# Designing a minibinder against an Ekhidna HPt domain

The target is an HPt domain-containing protein from Ekhidna.

Target sequence: MIGIKDAYPFLTNLLGEDADQVLHIVKITIEGLERDLLELAEAISLKDRVFARNTLHRMRSSLGHMAMNDVLTVMPRSRDEDLWERIPTFIIALKEELARQKKIIIQVEKTLL

Starting binder: SDAEARKILSMLEYFINRGDLDLVAIIAKRAVKRGLIKEVREILAKSGLSPRTIRKIRKELDKVAEEMRQ

Here is the predicted structure of the unmutated complex.
Amino acid sequence: MIGIKDAYPFLTNLLGEDADQVLHIVKITIEGLERDLLELAEAISLKDRVFARNTLHRMRSSLGHMAMNDVLTVMPRSRDEDLWERIPTFIIALKEELARQKKIIIQVEKTLL
Amino acid sequence: SDAEARKILSMLEYFINRGDLDLVAIIAKRAVKRGLIKEVREILAKSGLSPRTIRKIRKELDKVAEEMRQ
Repeated sequence: MIGIKDAYPFLTNLLGEDADQVLHIVKITIEGLERDLLELAEAISLKDRVFARNTLHRMRSSLGHMAMNDVLTVMPRSRDEDLWERIPTFIIALKEELARQKKIIIQVEKTLL
Repeated sequence: SDAEARKILSMLEYFINRGDLDLVAIIAKRAVKRGLIKEVREILAKSGLSPRTIRKIRKELDKVAEEMRQ
């Protein structure tokens, strides 16, 4: 059984150990990152560096709030000359992390029943 | 700590910008409990949220701050 503090130690340290509140924040943040992935794919399709910059900046905040450091490590900077070549690796890493988070959410929810 | 304060305030700005008002209220109340009511008020004032929304949130924050003094 995994409790909220074990699953999200960073968020519980900042926001307290109310599992329902922390899970709510986690779920909304994950949903936002999923929408951001769709926007990032559109920015790639258009080769729109400003659109990609704004999307990546917002994603960086969400990733930091969730302490997703492995994903942050591979996140490209908007000014990188090879931005478009780096983004697919970042997308793969983020999708894998989001899938893992969804499993963690289910495990935490089981402890609340 | 100063790092934790920056993180909570960063979360507040993030959810304001996304328009997640329920989360804005939750995070703002937590920030007030950590002694950041002045910083929260400044963020709300600059936020672009409607004056009615800001007043509603501020009323909730003042209630939290008053409870902390008791």

All structures here are models, and the binding outcomes drawn from them are predictions, not measurements.

## 1. R18K

Replacing R18 with lysine in the binder's first helix was predicted to impair binding, and the parent, here the starting design, was kept. The arginine lay near the like charge of target R35. Lysine preserved that charge, but the mutant could not be placed reliably, leaving the cause unclear.

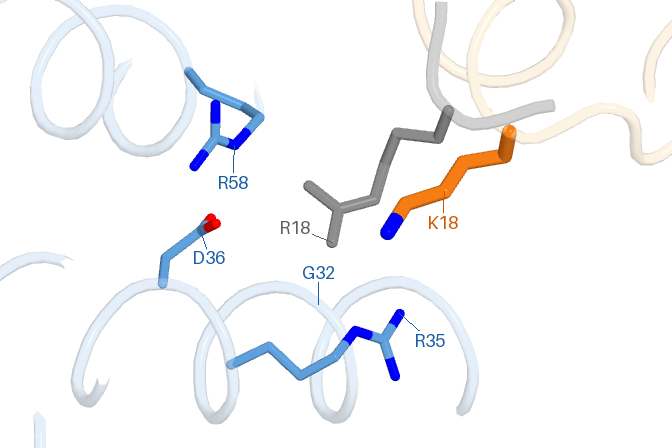
R18K beside target G32, R35 and R58, with the old side chain in gray, the new one in orange and target residues in blue. The close-ups each come from a single predicted structure, whose polar contacts are dashed; the text counts only contacts that most of the models share.

## 2. F15K

Predicted affinity fell with F15K, also in helix 1. The phenylalanine had rested against target I25 and I28. The mutant's pose was uncertain, but a charged amine is probably a poor substitute for an aromatic ring on this hydrophobic surface.

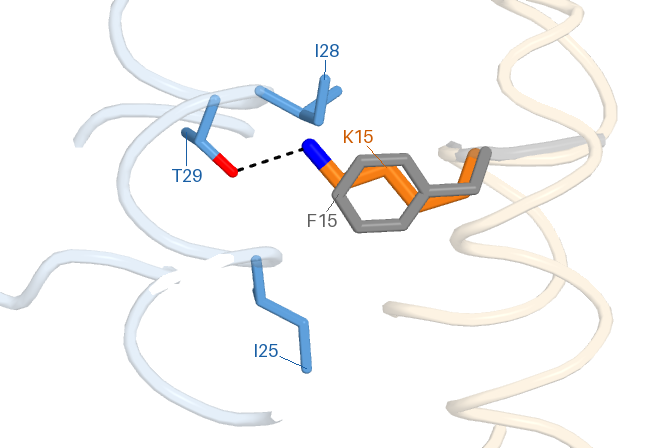
F15K with target I25, I28 and T29.

## 3. L23E

The helix 2 mutation L23E underperformed badly in silico. Leucine had covered target H24, I25 and I28. No dependable pose emerged for glutamate, though the cost of burying a carboxylate against isoleucines is a plausible explanation.

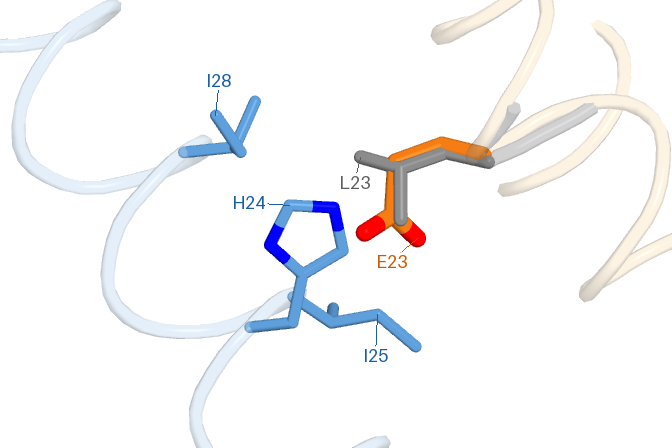
L23E, overlaid on the parent's pose, with target H24, I25 and I28.

## 4. R18T

For R18T the predicted effect was strongly negative. Threonine removed the positive charge near target R35, yet the binding mode became uncertain. Since lysine also fared poorly, arginine may offer something, such as reach or a flat guanidinium group, that outweighs any repulsion.

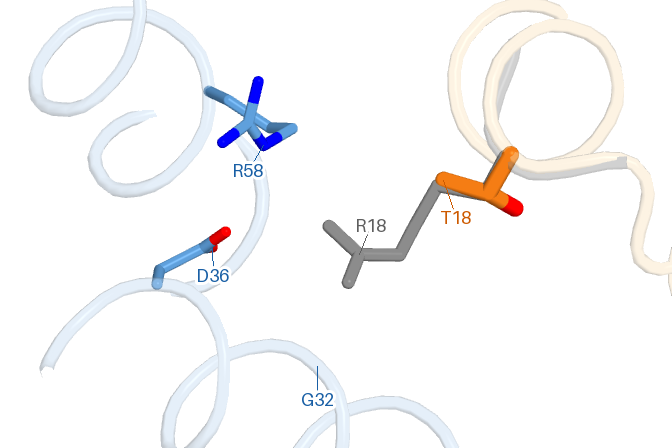
R18T, superimposed on the parent's pose, near target G32, D36 and R58.

## 5. K7M

The modelled interface improved greatly with K7M, and this mutant became the parent. In helix 1, lysine had touched only target F10, whereas methionine also reached target L14, G64 and H65. A flexible, uncharged side chain appears to suit this largely nonpolar site. Elsewhere, binder R34 gained a hydrogen bond to the backbone of target N13, while binder Y14 lost one to target S62.

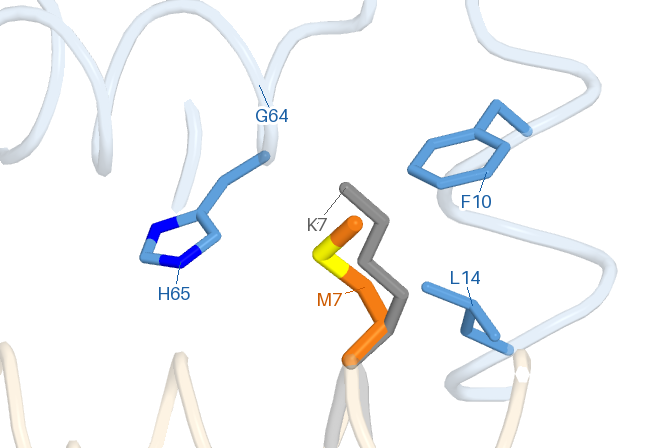
K7M among target F10, L14, G64 and H65.

## 6. S10Q

Predicted affinity dropped sharply with S10Q in helix 1. Serine had hydrogen-bonded to target H65, and the longer glutamine bonded to target S61 instead. Binder Y14 regained its bond to target S62, but these additions apparently could not replace the short link to the histidine.

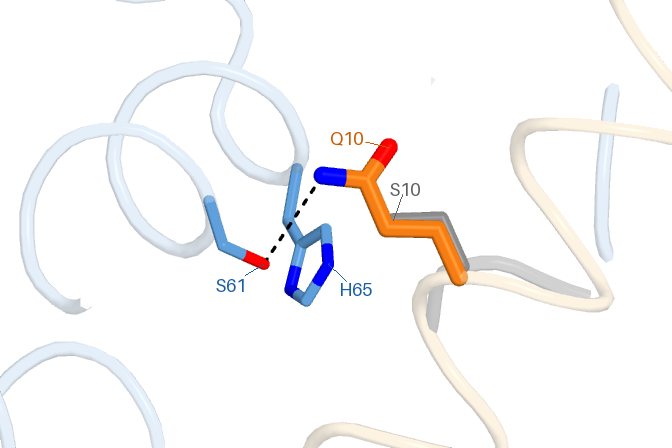
S10Q with target S61 and H65.

## 7. S10M

Methionine at the same position, S10M, was predicted to impair binding. It lay against target S61 and had no hydroxyl to offer target H65. Binder F15 picked up contact with that histidine and binder R30 with target L14, while binder M11 lost target L15. The extra packing seemed not to compensate for the missing hydrogen bond.

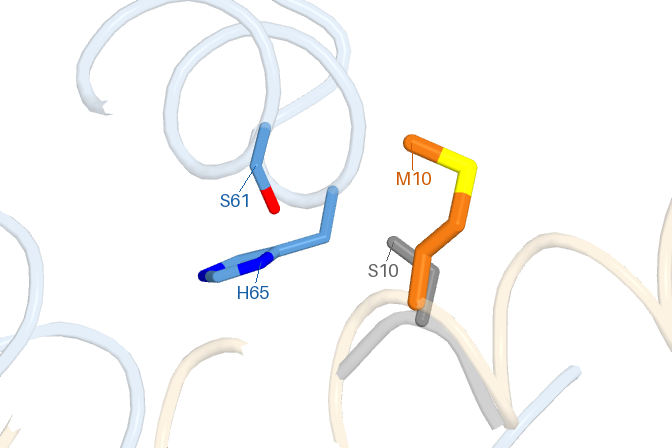
S10M beside target S61 and H65.

## 8. Y14R

With Y14R in helix 1, the modelled interface deteriorated markedly. Tyrosine had packed against target S62 and H65. Arginine both touched and hydrogen-bonded to target T29 and H65, while binder M11 lost contact with target L11. The aromatic ring may matter more here than added polar bonds.

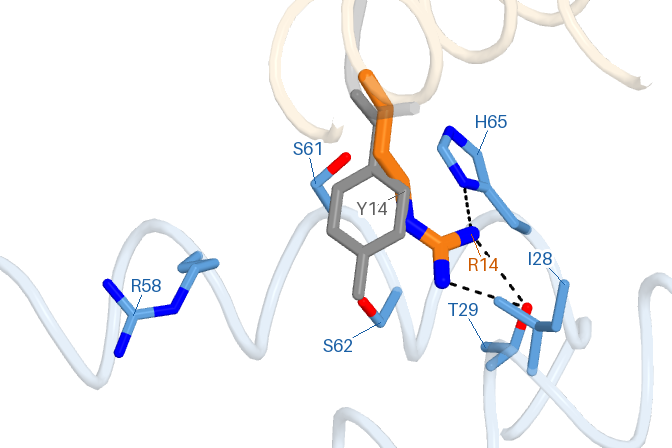
Y14R with nearby target residues including T29, S62 and H65.

## 9. S10P

S10P fell far below the parent in silico. The hydrogen bond to target H65 gave way to one between the proline backbone and target S61. Binder E4, M7 and I8 all lost contact with target L14, although binder E4 gained target F10 and binder F15 gained target H65. Proline lacks an amide hydrogen and may also have disturbed the helix.

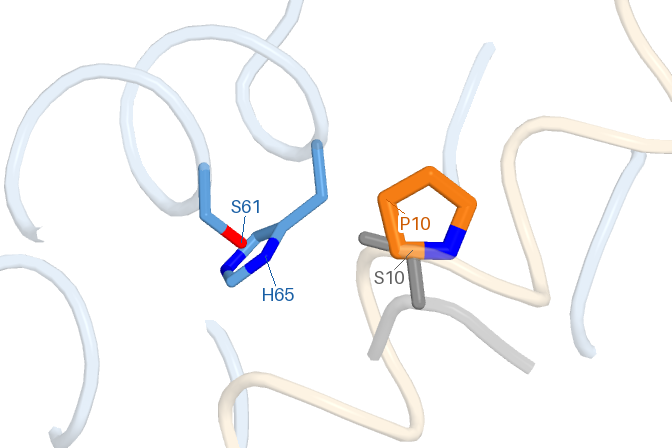
S10P near target S61 and H65.

## 10. I26Y

Predicted affinity rose with I26Y in helix 2, and the mutation joined K7M in the parent. Isoleucine had reached only target Q21. Tyrosine extended across target L15, D18, Q21 and I25 and hydrogen-bonded to the backbone of target L15. A broad ring with a polar tip seems suited to this mixed surface, even though binder Y14 lost contact with target S62 and binder L23 with target I28.

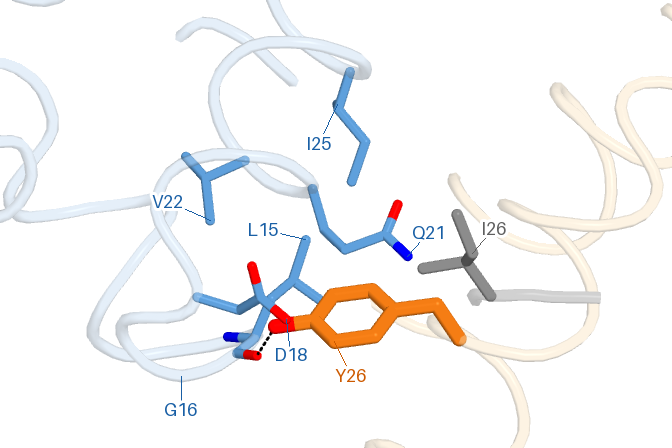
I26Y with target residues including L15, D18, Q21 and I25.

## 11. M11I

The helix 1 mutation M11I was predicted to improve binding and was also carried forward. Methionine had contacted target L11, L15 and H65, and isoleucine retained only L15 and H65. Binder I8 gained contact with target L15 as binder I27 lost it. These contacts do not clearly explain the gain, though a less flexible hydrophobic side chain may fit at a lower entropic cost.

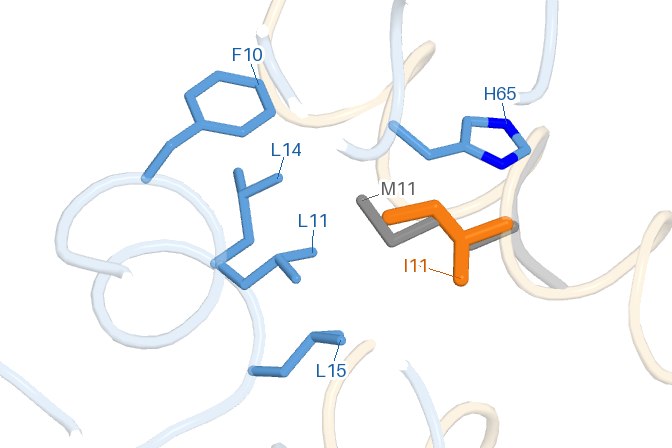
M11I among target F10, L11, L14, L15 and H65.

## 12. R52E

R52E left predicted affinity essentially unchanged, so the parent was retained. Neither residue at this helix 4 position made lasting contact with the target, which probably explains why reversing the charge was tolerated.

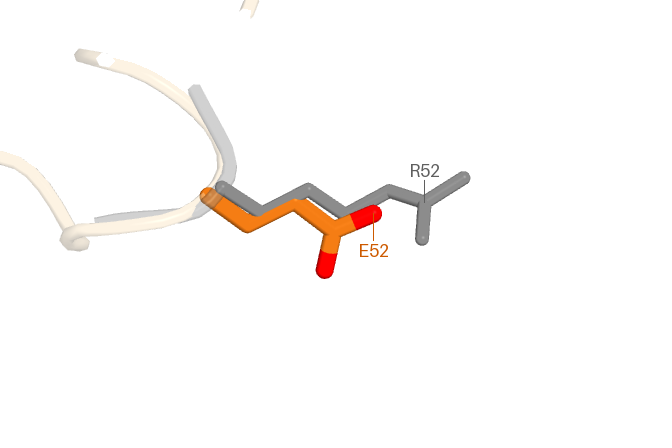
R52E, with no target residue near enough to show.

## 13. I11S

The predicted effect of I11S was large and negative. Isoleucine had sat against target L15 and H65. The mutant could not be positioned with confidence, but a small, polar serine would likely leave unfilled the space that isoleucine or methionine had occupied.

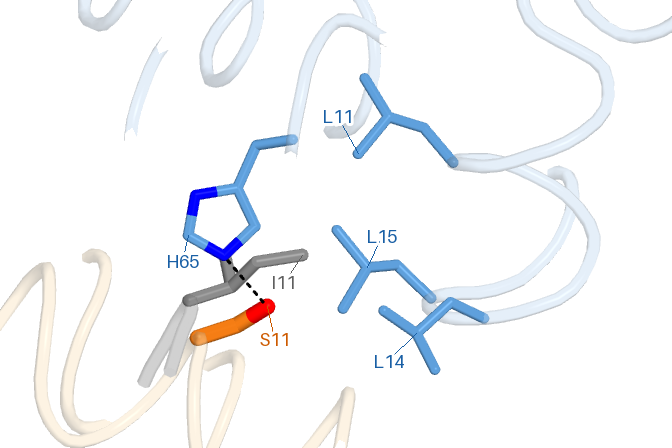
I11S with target L11, L14, L15 and H65.

## 14. E4D

Near the start of helix 1, E4D performed about as well as the parent in silico and was not adopted. The shorter aspartate still touched target L14 but lost glutamate's hydrogen bond to target N13. That bond therefore seems to contribute little.

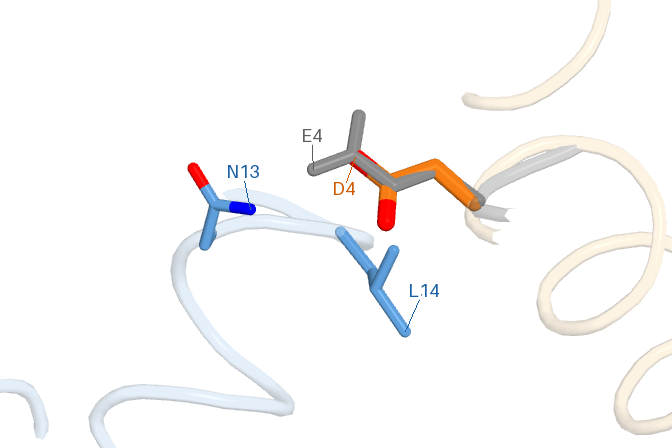
E4D beside target N13 and L14.

## 15. S10R

S10R was predicted to impair binding severely. Arginine only grazed target H65, to which serine had hydrogen-bonded. Every replacement tried here lost that bond, suggesting that the site calls for a small side chain with a well-placed hydroxyl.

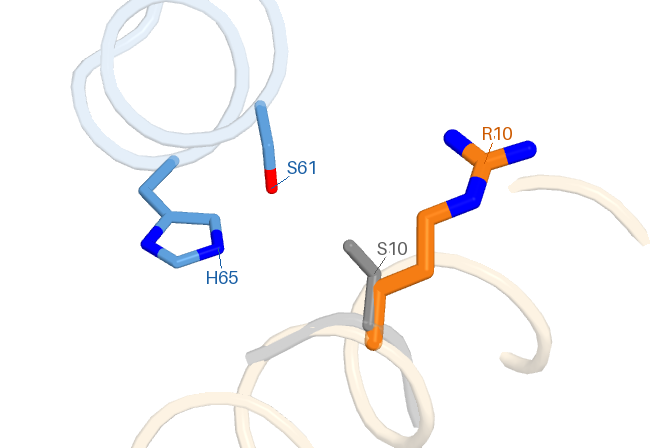
S10R with target S61 and H65.

## 16. Y14L

Predicted affinity fell steeply with Y14L. Leucine still contacted target H65, as tyrosine had, but binder I8 and I11 both lost target L15, while binder Y26 gained target I25. Together with the arginine mutant, this suggests that merely touching the histidine is insufficient, and that the ring may help seat helix 1.

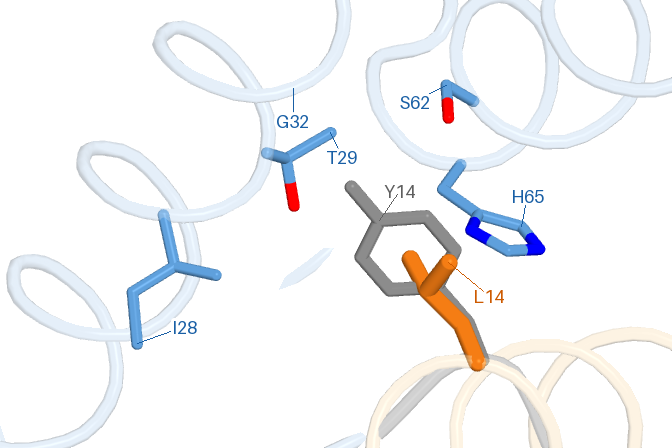
Y14L with target residues including I28, S62 and H65.

## 17. Y26I

The modelled interface deteriorated substantially with the reversion Y26I. Isoleucine kept contact with target Q21 but lost tyrosine's packing on target L15 and D18 and its hydrogen bond to the L15 backbone. Binder I8 also lost target L15. Tyrosine was thus favored with either methionine or isoleucine at binder position 11.

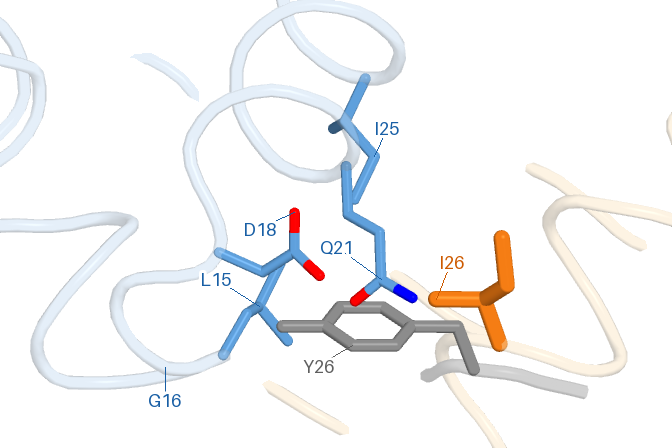
Y26I with target L15, G16, D18, Q21 and I25.

## The resulting design

The best design carried K7M, M11I and I26Y. It far outperformed the starting binder in silico, and its interface was modelled with confidence.

Final binder: SDAEARMILSILEYFINRGDLDLVAYIAKRAVKRGLIKEVREILAKSGLSPRTIRKIRKELDKVAEEMRQ

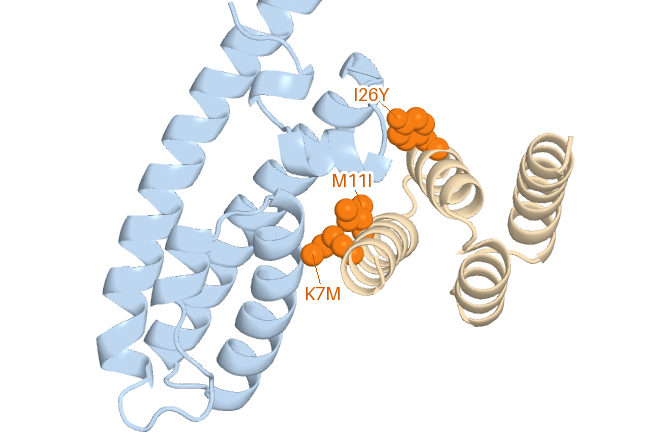
The final complex, with the target in pale blue, the binder in pale orange and the mutated side chains as orange spheres.

## What this target wants

The predictions favored nonpolar side chains over the target's hydrophobic surface. On the binder, these were methionine at position 7 against target F10, L14, G64 and H65, isoleucine at 11 against target L15 and H65, and F15 and L23 around target I25. Charged residues at 7, 15 or 23, and serine at 11, were disfavored.

Other positions appeared to need more specific chemistry. The models preferred binder S10 hydrogen-bonding to target H65, binder Y14 packing against that histidine, and binder Y26 reaching the backbone of target L15. Larger residues or proline at 10, and loss of either tyrosine, were predicted to weaken binding even when new contacts formed. Binder R18, which touched target I28 in the final model, was preferred to lysine or threonine despite the nearby target R35. Binder positions 4 and 52 each tolerated the mutation tried, with no predicted gain.